Student: The target is ferrous iron transport protein A from an Acidobacteriota bacterium: MHLVSSSDGHRPLSSLREGEHGVVVEMRAPEPGRADRLLALGVTPGARVTMVQTFPGVVFLCDQTKLAVERRVADAILVGPRWNRS

The starting antibody Fv, with each chain numbered sequentially, is: VH: EVQLVESGGGLVQPGGSLRLSCVASGLSYYGYAMSWVRQAPGKGLEWVSAILLILNSTYYSDSVKGRFTISRDSSMNTLYLQMDSLRVEDTAVYFCARGRWLYDRSSGYYYLYPNYWGQGTLVTVSS VL: QSVVTQPPSVSAAPGQKVTISCSGGSFNDDDIVVSWYQQLPGTAPKLLIYDNDIRRSGIPDRFSGSKSGTSATLDITGLQTGDEADYYCGTSGGPTPSLVFGGGTKLTVL

Folding the sequences together gives this model.
Amino acid sequence: MHLVSSSDGHRPLSSLREGEHGVVVEMRAPEPGRADRLLALGVTPGARVTMVQTFPGVVFLCDQTKLAVERRVADAILVGPRWNRS
Amino acid sequence: EVQLVESGGGLVQPGGSLRLSCVASGLSYYGYAMSWVRQAPGKGLEWVSAILLILNSTYYSDSVKGRFTISRDSSMNTLYLQMDSLRVEDTAVYFCARGRWLYDRSSGYYYLYPNYWGQGTLVTVSS
Amino acid sequence: QSVVTQPPSVSAAPGQKVTISCSGGSFNDDDIVVSWYQQLPGTAPKLLIYDNDIRRSGIPDRFSGSKSGTSATLDITGLQTGDEADYYCGTSGGPTPSLVFGGGTKLTVL
Repeated sequence: MHLVSSSDGHRPLSSLREGEHGVVVEMRAPEPGRADRLLALGVTPGARVTMVQTFPGVVFLCDQTKLAVERRVADAILVGPRWNRS
Repeated sequence: EVQLVESGGGLVQPGGSLRLSCVASGLSYYGYAMSWVRQAPGKGLEWVSAILLILNSTYYSDSVKGRFTISRDSSMNTLYLQMDSLRVEDTAVYFCARGRWLYDRSSGYYYLYPNYWGQGTLVTVSS
Repeated sequence: QSVVTQPPSVSAAPGQKVTISCSGGSFNDDDIVVSWYQQLPGTAPKLLIYDNDIRRSGIPDRFSGSKSGTSATLDITGLQTGDEADYYCGTSGGPTPSLVFGGGTKLTVL
């Protein structure tokens, strides 16, 4: 597992094991069009994610929406631990 | 390293206007907000305003809503606070702060965590 | 909006433990979260704890936070003279972005 550096121990979405949870905190996609598209699909700061499939592509639940992305996109999405308890 | 430098504080009469500036390093926008937080002399902290950078959406405390405007220069890393109709109770050190924001769809709540703070600029409103 | 209350001051000797409380009418909402800030004399605030109990990177583990019922606490163990500061809790969580600070607690290390 490769952690992308953050002072708070954030790691790439692609590093989650299947069934593992996280909260979206950052995106390292300098391309504004990609960030805007993912925001429109609900990949927003604070969105709760669950890893569904790590191979051949990354599939994850983002809140209640199942999304499929290339691994390089999942590498650019940083997640942290859950911010609050439900 | 994030560094925040405020400027533009000074002495102004009630009813006057003042514009504060905050020069910030770094351009990560996705999960970040910029905030103004003030502290009256000898008093506690009061959140004033925030801008969610990727959304470019702005928010204000009730105490300043309608009088203060937060904005930023999209070509520079500069945050502004335009303060109009100033009152004596606006006298404070004004801090610029940068931190994360989150929106949790299950609660419907937004969250702010100012993490990096400047050293502040003093605004004095007196007649 | 609800008032967030802290004791105005606490004190203890070096090496001892203090607990700083933070309370408010909305604290029984599990979706409201608390953060803690240290303000050393003459300086800007510094974030210590966020999301009730998550320590910021670089903050010693002798600082810890919790939220339960209608209150939140910051615990500081192994007190050092350099811990003498004002401490603020901040509450966040609402339909629009906002933050509400407590009135602050002055910690004196005797």

Tutor: Every structure and binding outcome we discuss is a computational prediction, not a measurement.

Student: What happens with H:Gly31 to Arg and H:Tyr32 to Phe, in CDR-H1?

Tutor: They are expected to hurt badly. H:Gly31 grazes target Val25 and Pro45, and H:Tyr32 brushes target Glu26, but the candidate has no reliable binding arrangement. Arginine may crowd the spot, or the lost hydroxyl may matter.

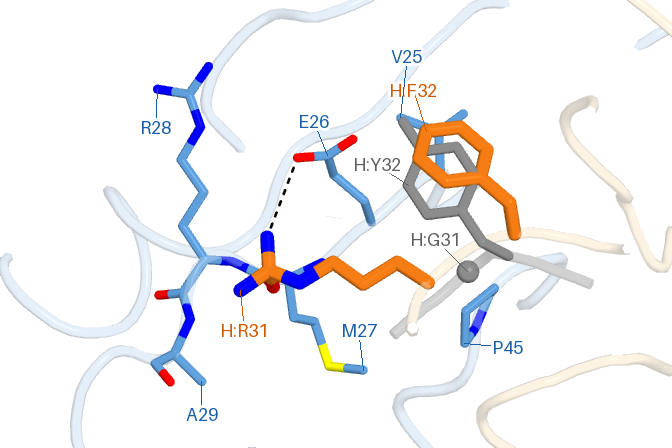
H:Gly31 to Arg and H:Tyr32 to Phe near target Val25, Glu26 and Pro45, with old side chains gray, new ones orange and target residues blue. Dashes in these pictures mark polar contacts in a single prediction; only those that persist from model to model count as bonds in the text.

Student: How about H:Arg105 to Thr in CDR-H3, with L:Arg56 to Tyr in CDR-L2?

Tutor: This pair is expected to hurt, and its placement is uncertain. Threonine cannot replace the salt bridge from H:Arg105 to target Asp63. L:Arg56 has no lasting target contact, so the missing bridge is the likelier cause.

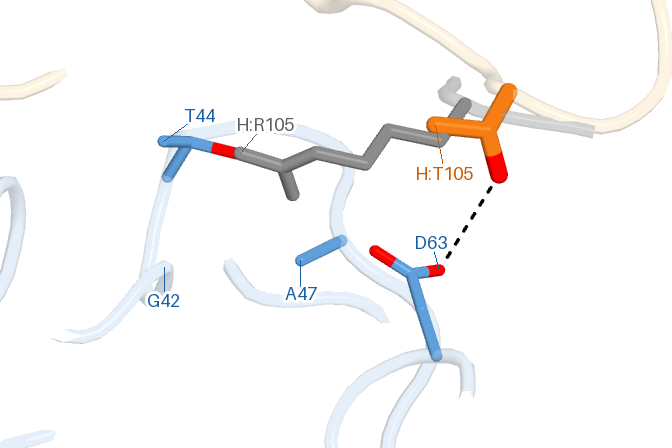
H:Arg105 to Thr near target Gly42, Thr44 and Asp63.

Student: And H:Tyr30 to Trp alone, in CDR-H1?

Tutor: That is expected to help, and it becomes the working design. Tyrosine lies against target Val24, Glu26, Met27, Leu39, Thr44 and Pro45, and hydrogen-bonds to the Val43 backbone. Tryptophan gives up that bond and Leu39, but keeps the rest and presses against Val25 and Val43. Its broader ring probably suits this largely nonpolar patch, even though H:Ile54 loses target Leu39 and L:Asp51 loses target Trp83.

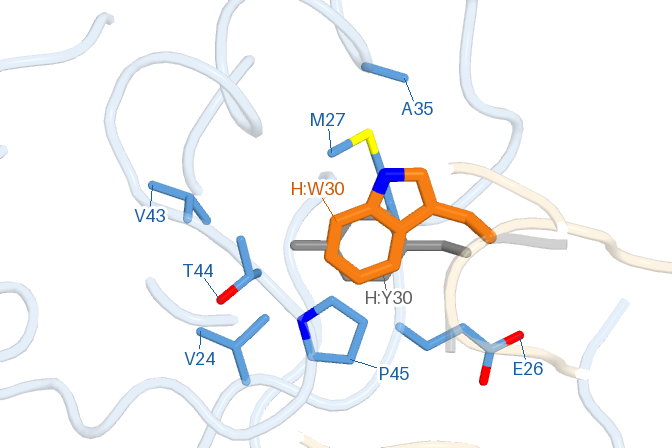
H:Tyr30 to Trp among target Val24, Met27, Val43 and Pro45.

Student: What of H:Leu55 to Ile in CDR-H2, with H:Leu102 to Val in CDR-H3?

Tutor: Together they are expected to hurt severely, leaving no dependable model of the complex. H:Leu55 makes no persistent contact, whereas H:Leu102 nestles against target Pro45, Gly46 and Trp83. Shorter valine may fail to fill that space.

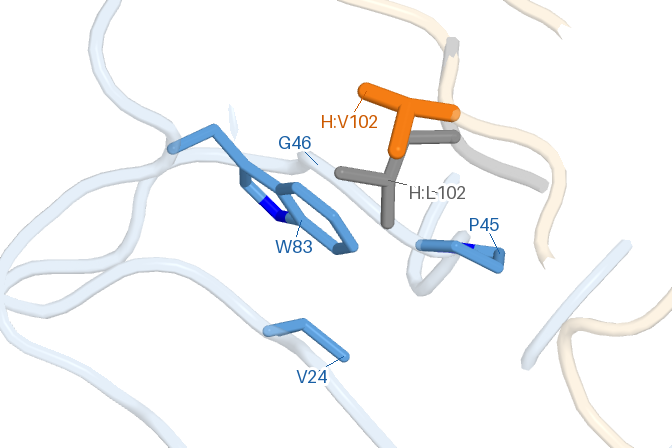
H:Leu102 to Val beside target Pro45, Gly46 and Trp83.

Student: Suppose we take H:Tyr103 to His and H:Ser106 to Pro, both in CDR-H3?

Tutor: These are expected to help, and both join the working design. H:His103 keeps tyrosine's backbone-to-backbone hydrogen bond with target Pro45. H:Pro106 rests against target Arg48, where serine makes a hydrogen bond. The binder shifts: H:Ile54 regains target Leu39, H:Asp104 leaves target Trp83, and both H:Asp104 and L:Asp31 lose salt bridges to target Arg85. Proline may stiffen the loop usefully, but neither swap can claim the gain alone.

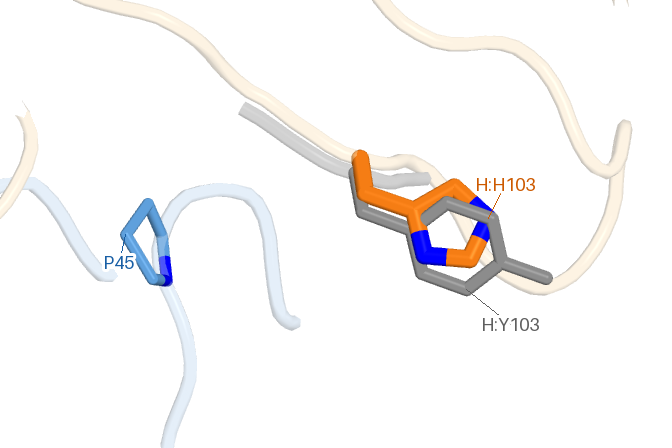
H:Tyr103 to His beside target Pro45.

Student: What about H:Gly31 to Arg, now with H:Tyr116 to His in CDR-H3?

Tutor: The combination is expected to hurt greatly, and no trustworthy arrangement emerges. H:Tyr116 has no stable hold on the target. Both candidates with H:Arg31 fare poorly, suggesting little room beside target Val25 and Pro45, though that swap is never made alone.

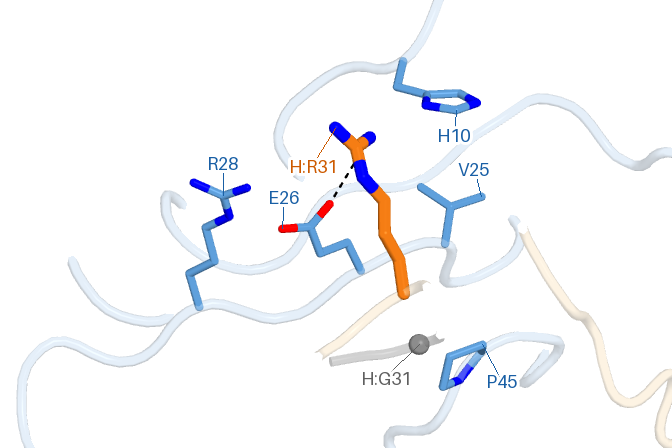
H:Gly31 to Arg near target Val25, Glu26 and Pro45.

Student: And H:Leu102 to Ser, with the framework swap L:Tyr50 to Phe?

Tutor: They are expected to hurt a great deal, with the binder's position unresolved. Small, polar serine is a poor substitute for leucine against target Pro45 and Gly46. Phenylalanine lacks the hydroxyl that presumably makes L:Tyr50's hydrogen bond to the backbone of target Leu3. Either loss could matter.

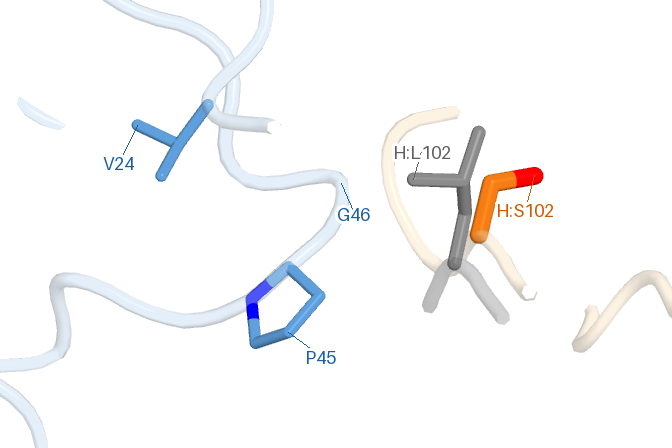
H:Leu102 to Ser, laid onto the working design's pose, near target Val24, Pro45 and Gly46.

Student: How do H:Arg100 to Ile and H:Leu102 to Arg fare in CDR-H3?

Tutor: This candidate is expected to hurt binding. Isoleucine still touches target Val25, but loses H:Arg100's salt bridge to target Glu26 and its hydrogen bonds to the Val4 and Val25 backbones. H:Arg102 keeps target Gly46 and trades Pro45 for Val23, bringing charge to a nonpolar spot. A new hydrogen bond from H:Tyr32 to target Glu26 apparently cannot compensate.

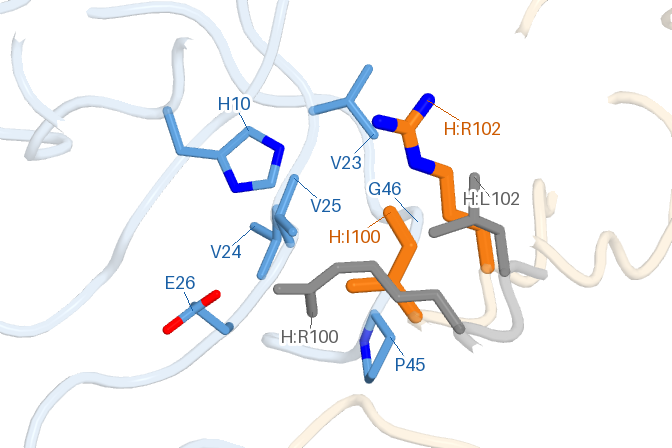
H:Arg100 to Ile and H:Leu102 to Arg near target Val23, Val25, Glu26 and Gly46.

Student: What about H:Ser28 to Asn in CDR-H1, with H:Trp101 to Tyr in CDR-H3?

Tutor: They are expected to help greatly, and the working design takes both. Serine only skims target Glu26, while asparagine's longer amide side chain lets it hydrogen-bond to Glu26 and the Met27 backbone and lean on Pro30. H:Tyr29 and H:Trp30 also reach target Pro30, and H:Tyr32 bonds to target Glu26, though H:Trp30 loses target Val25. H:Tyr101 covers target Pro45, as tryptophan does. The new contacts point toward H:Asn28, but the swaps come together.

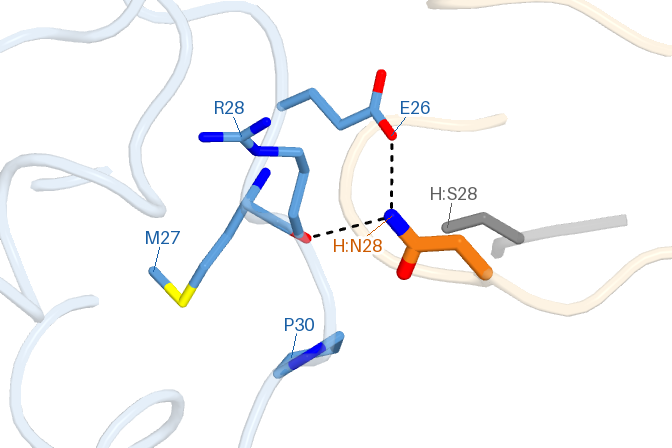
H:Ser28 to Asn beside target Glu26, Met27 and Pro30.

Student: Then H:Tyr101 to Phe by itself?

Tutor: Removing that hydroxyl is expected to hurt. Both rings lie on target Pro45, so the local contact doesn't explain it. Elsewhere H:Tyr29 loses target Pro30, H:Ile54 loses target Leu39, and L:Tyr50 loses a hydrogen bond to target Asp8, hinting at a subtly altered fit.

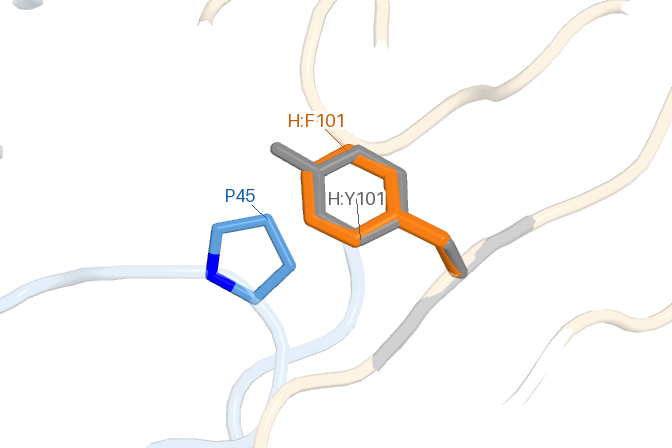
H:Tyr101 to Phe beside target Pro45.

Student: And H:Trp30 to Arg?

Tutor: This swap is expected to hurt sharply, and the binder no longer docks convincingly. Tryptophan spans target Val24, Glu26, Met27, Pro30, Val43, Thr44 and Pro45. A flexible, charged chain probably cannot cover that surface as an aromatic ring does.

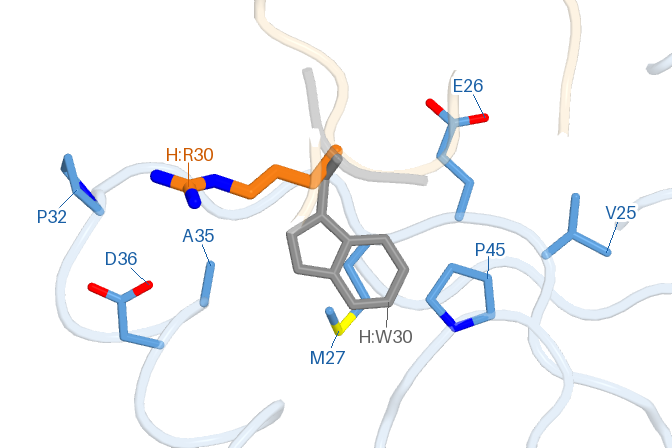
H:Trp30 to Arg near target Glu26, Met27 and Pro45.

Student: In CDR-L1, what do L:Asp30 to Asn and L:Asp31 to Glu do?

Tutor: They are expected to make little difference, so the working design stands. Both aspartates only graze target Arg85; asparagine loses that touch and glutamate keeps it. L:Tyr50's hydrogen bond moves to the backbone of target Asp8. This edge seems to contribute little.

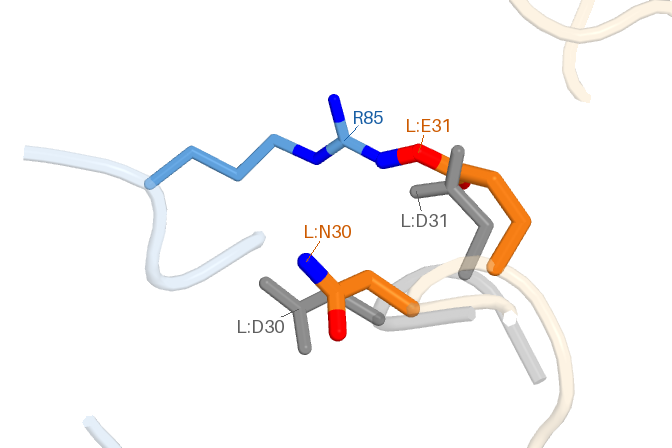
L:Asp30 to Asn and L:Asp31 to Glu near target Arg85.

Student: How about H:Asn28 to Gly, with L:Arg55 to Lys in CDR-L2?

Tutor: Those are expected to hurt considerably. Glycine loses asparagine's hold on target Glu26, Met27 and Pro30. H:Tyr29 and H:Trp30 also let go of target Pro30, and H:Tyr32 loses its bond to target Glu26. L:Lys55 brushes target Asp8 just as arginine does, so the likelier explanation is that H:Asn28 anchors its loop.

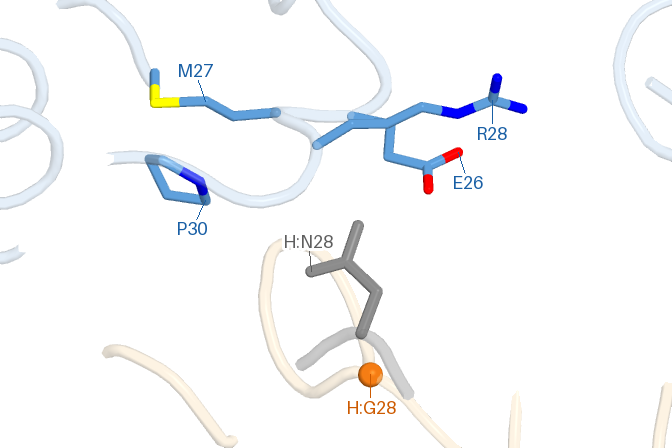
H:Asn28 to Gly near target Glu26, Met27 and Pro30.

Student: And H:Tyr101 to Val with H:Leu102 to Met?

Tutor: The two are expected to hurt heavily. Valine hardly reaches target Pro45, which tyrosine's ring covers. Methionine keeps leucine's contacts with target Val25 and Gly46, but exchanges Trp83 for Pro45. Both changes may loosen the fit.

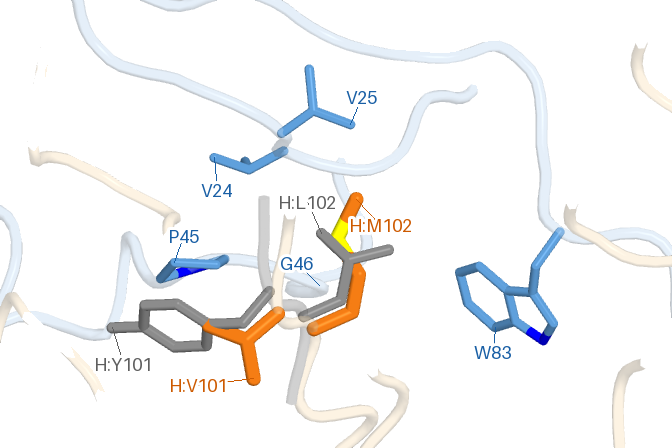
H:Tyr101 to Val and H:Leu102 to Met near target Val25, Pro45 and Trp83.

Student: What about L:Asp30 to Glu alone?

Tutor: It is expected to leave binding about the same, and is not kept. The faint contact with target Arg85 disappears, again suggesting that this position matters little.

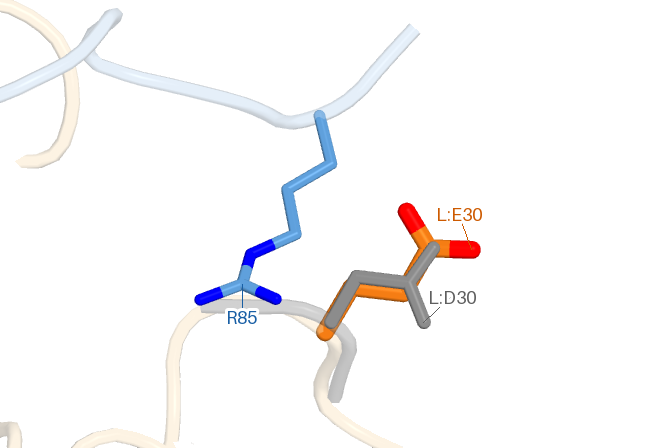
L:Asp30 to Glu near target Arg85.

Student: Which design comes out best?

Tutor: The working design with H:Asn28, H:Trp30, H:Tyr101, H:His103 and H:Pro106. It is predicted to bind far better than the start, with a confidently modelled interface: VH: EVQLVESGGGLVQPGGSLRLSCVASGLNYWGYAMSWVRQAPGKGLEWVSAILLILNSTYYSDSVKGRFTISRDSSMNTLYLQMDSLRVEDTAVYFCARGRYLHDRPSGYYYLYPNYWGQGTLVTVSS VL: QSVVTQPPSVSAAPGQKVTISCSGGSFNDDDIVVSWYQQLPGTAPKLLIYDNDIRRSGIPDRFSGSKSGTSATLDITGLQTGDEADYYCGTSGGPTPSLVFGGGTKLTVL

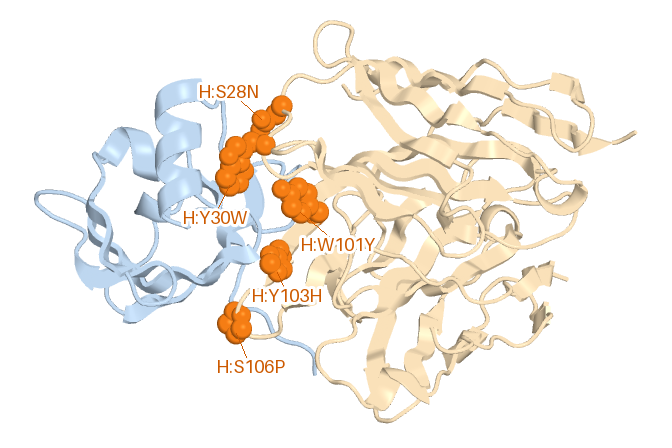
The final complex, with the target pale blue, the binder pale orange and side chains that differ from the start as orange spheres.

Student: So what does this target want from a binder?

Tutor: The predictions favor an interface carried by CDR-H1 and CDR-H3. They favor a broad aromatic, H:Trp30, over target Val24, Met27, Val43 and Pro45, and a hydrogen-bonding amide, H:Asn28, beside target Glu26 and Met27. H:Tyr101 suits target Pro45 better than phenylalanine does, and nonpolar H:Leu102 fits against target Val25, Gly46 and Trp83. H:His103, bonded through its backbone to target Pro45, and H:Pro106, against target Arg48, are favored as a pair. Opposite charges meet around this core: H:Arg100 with target Glu26, H:Asp104 with target Arg48, and H:Arg105 with target Asp63.

They disfavor arginine in place of H:Trp30. On the weaker evidence of paired swaps, they also disfavor arginine at H:Gly31, replacing H:Leu102, stripping the side chain from H:Asn28 or the ring from H:Tyr101, and removing the charge of H:Arg100 or H:Arg105. Conservative swaps at L:Asp30 and L:Asp31 are expected to change little.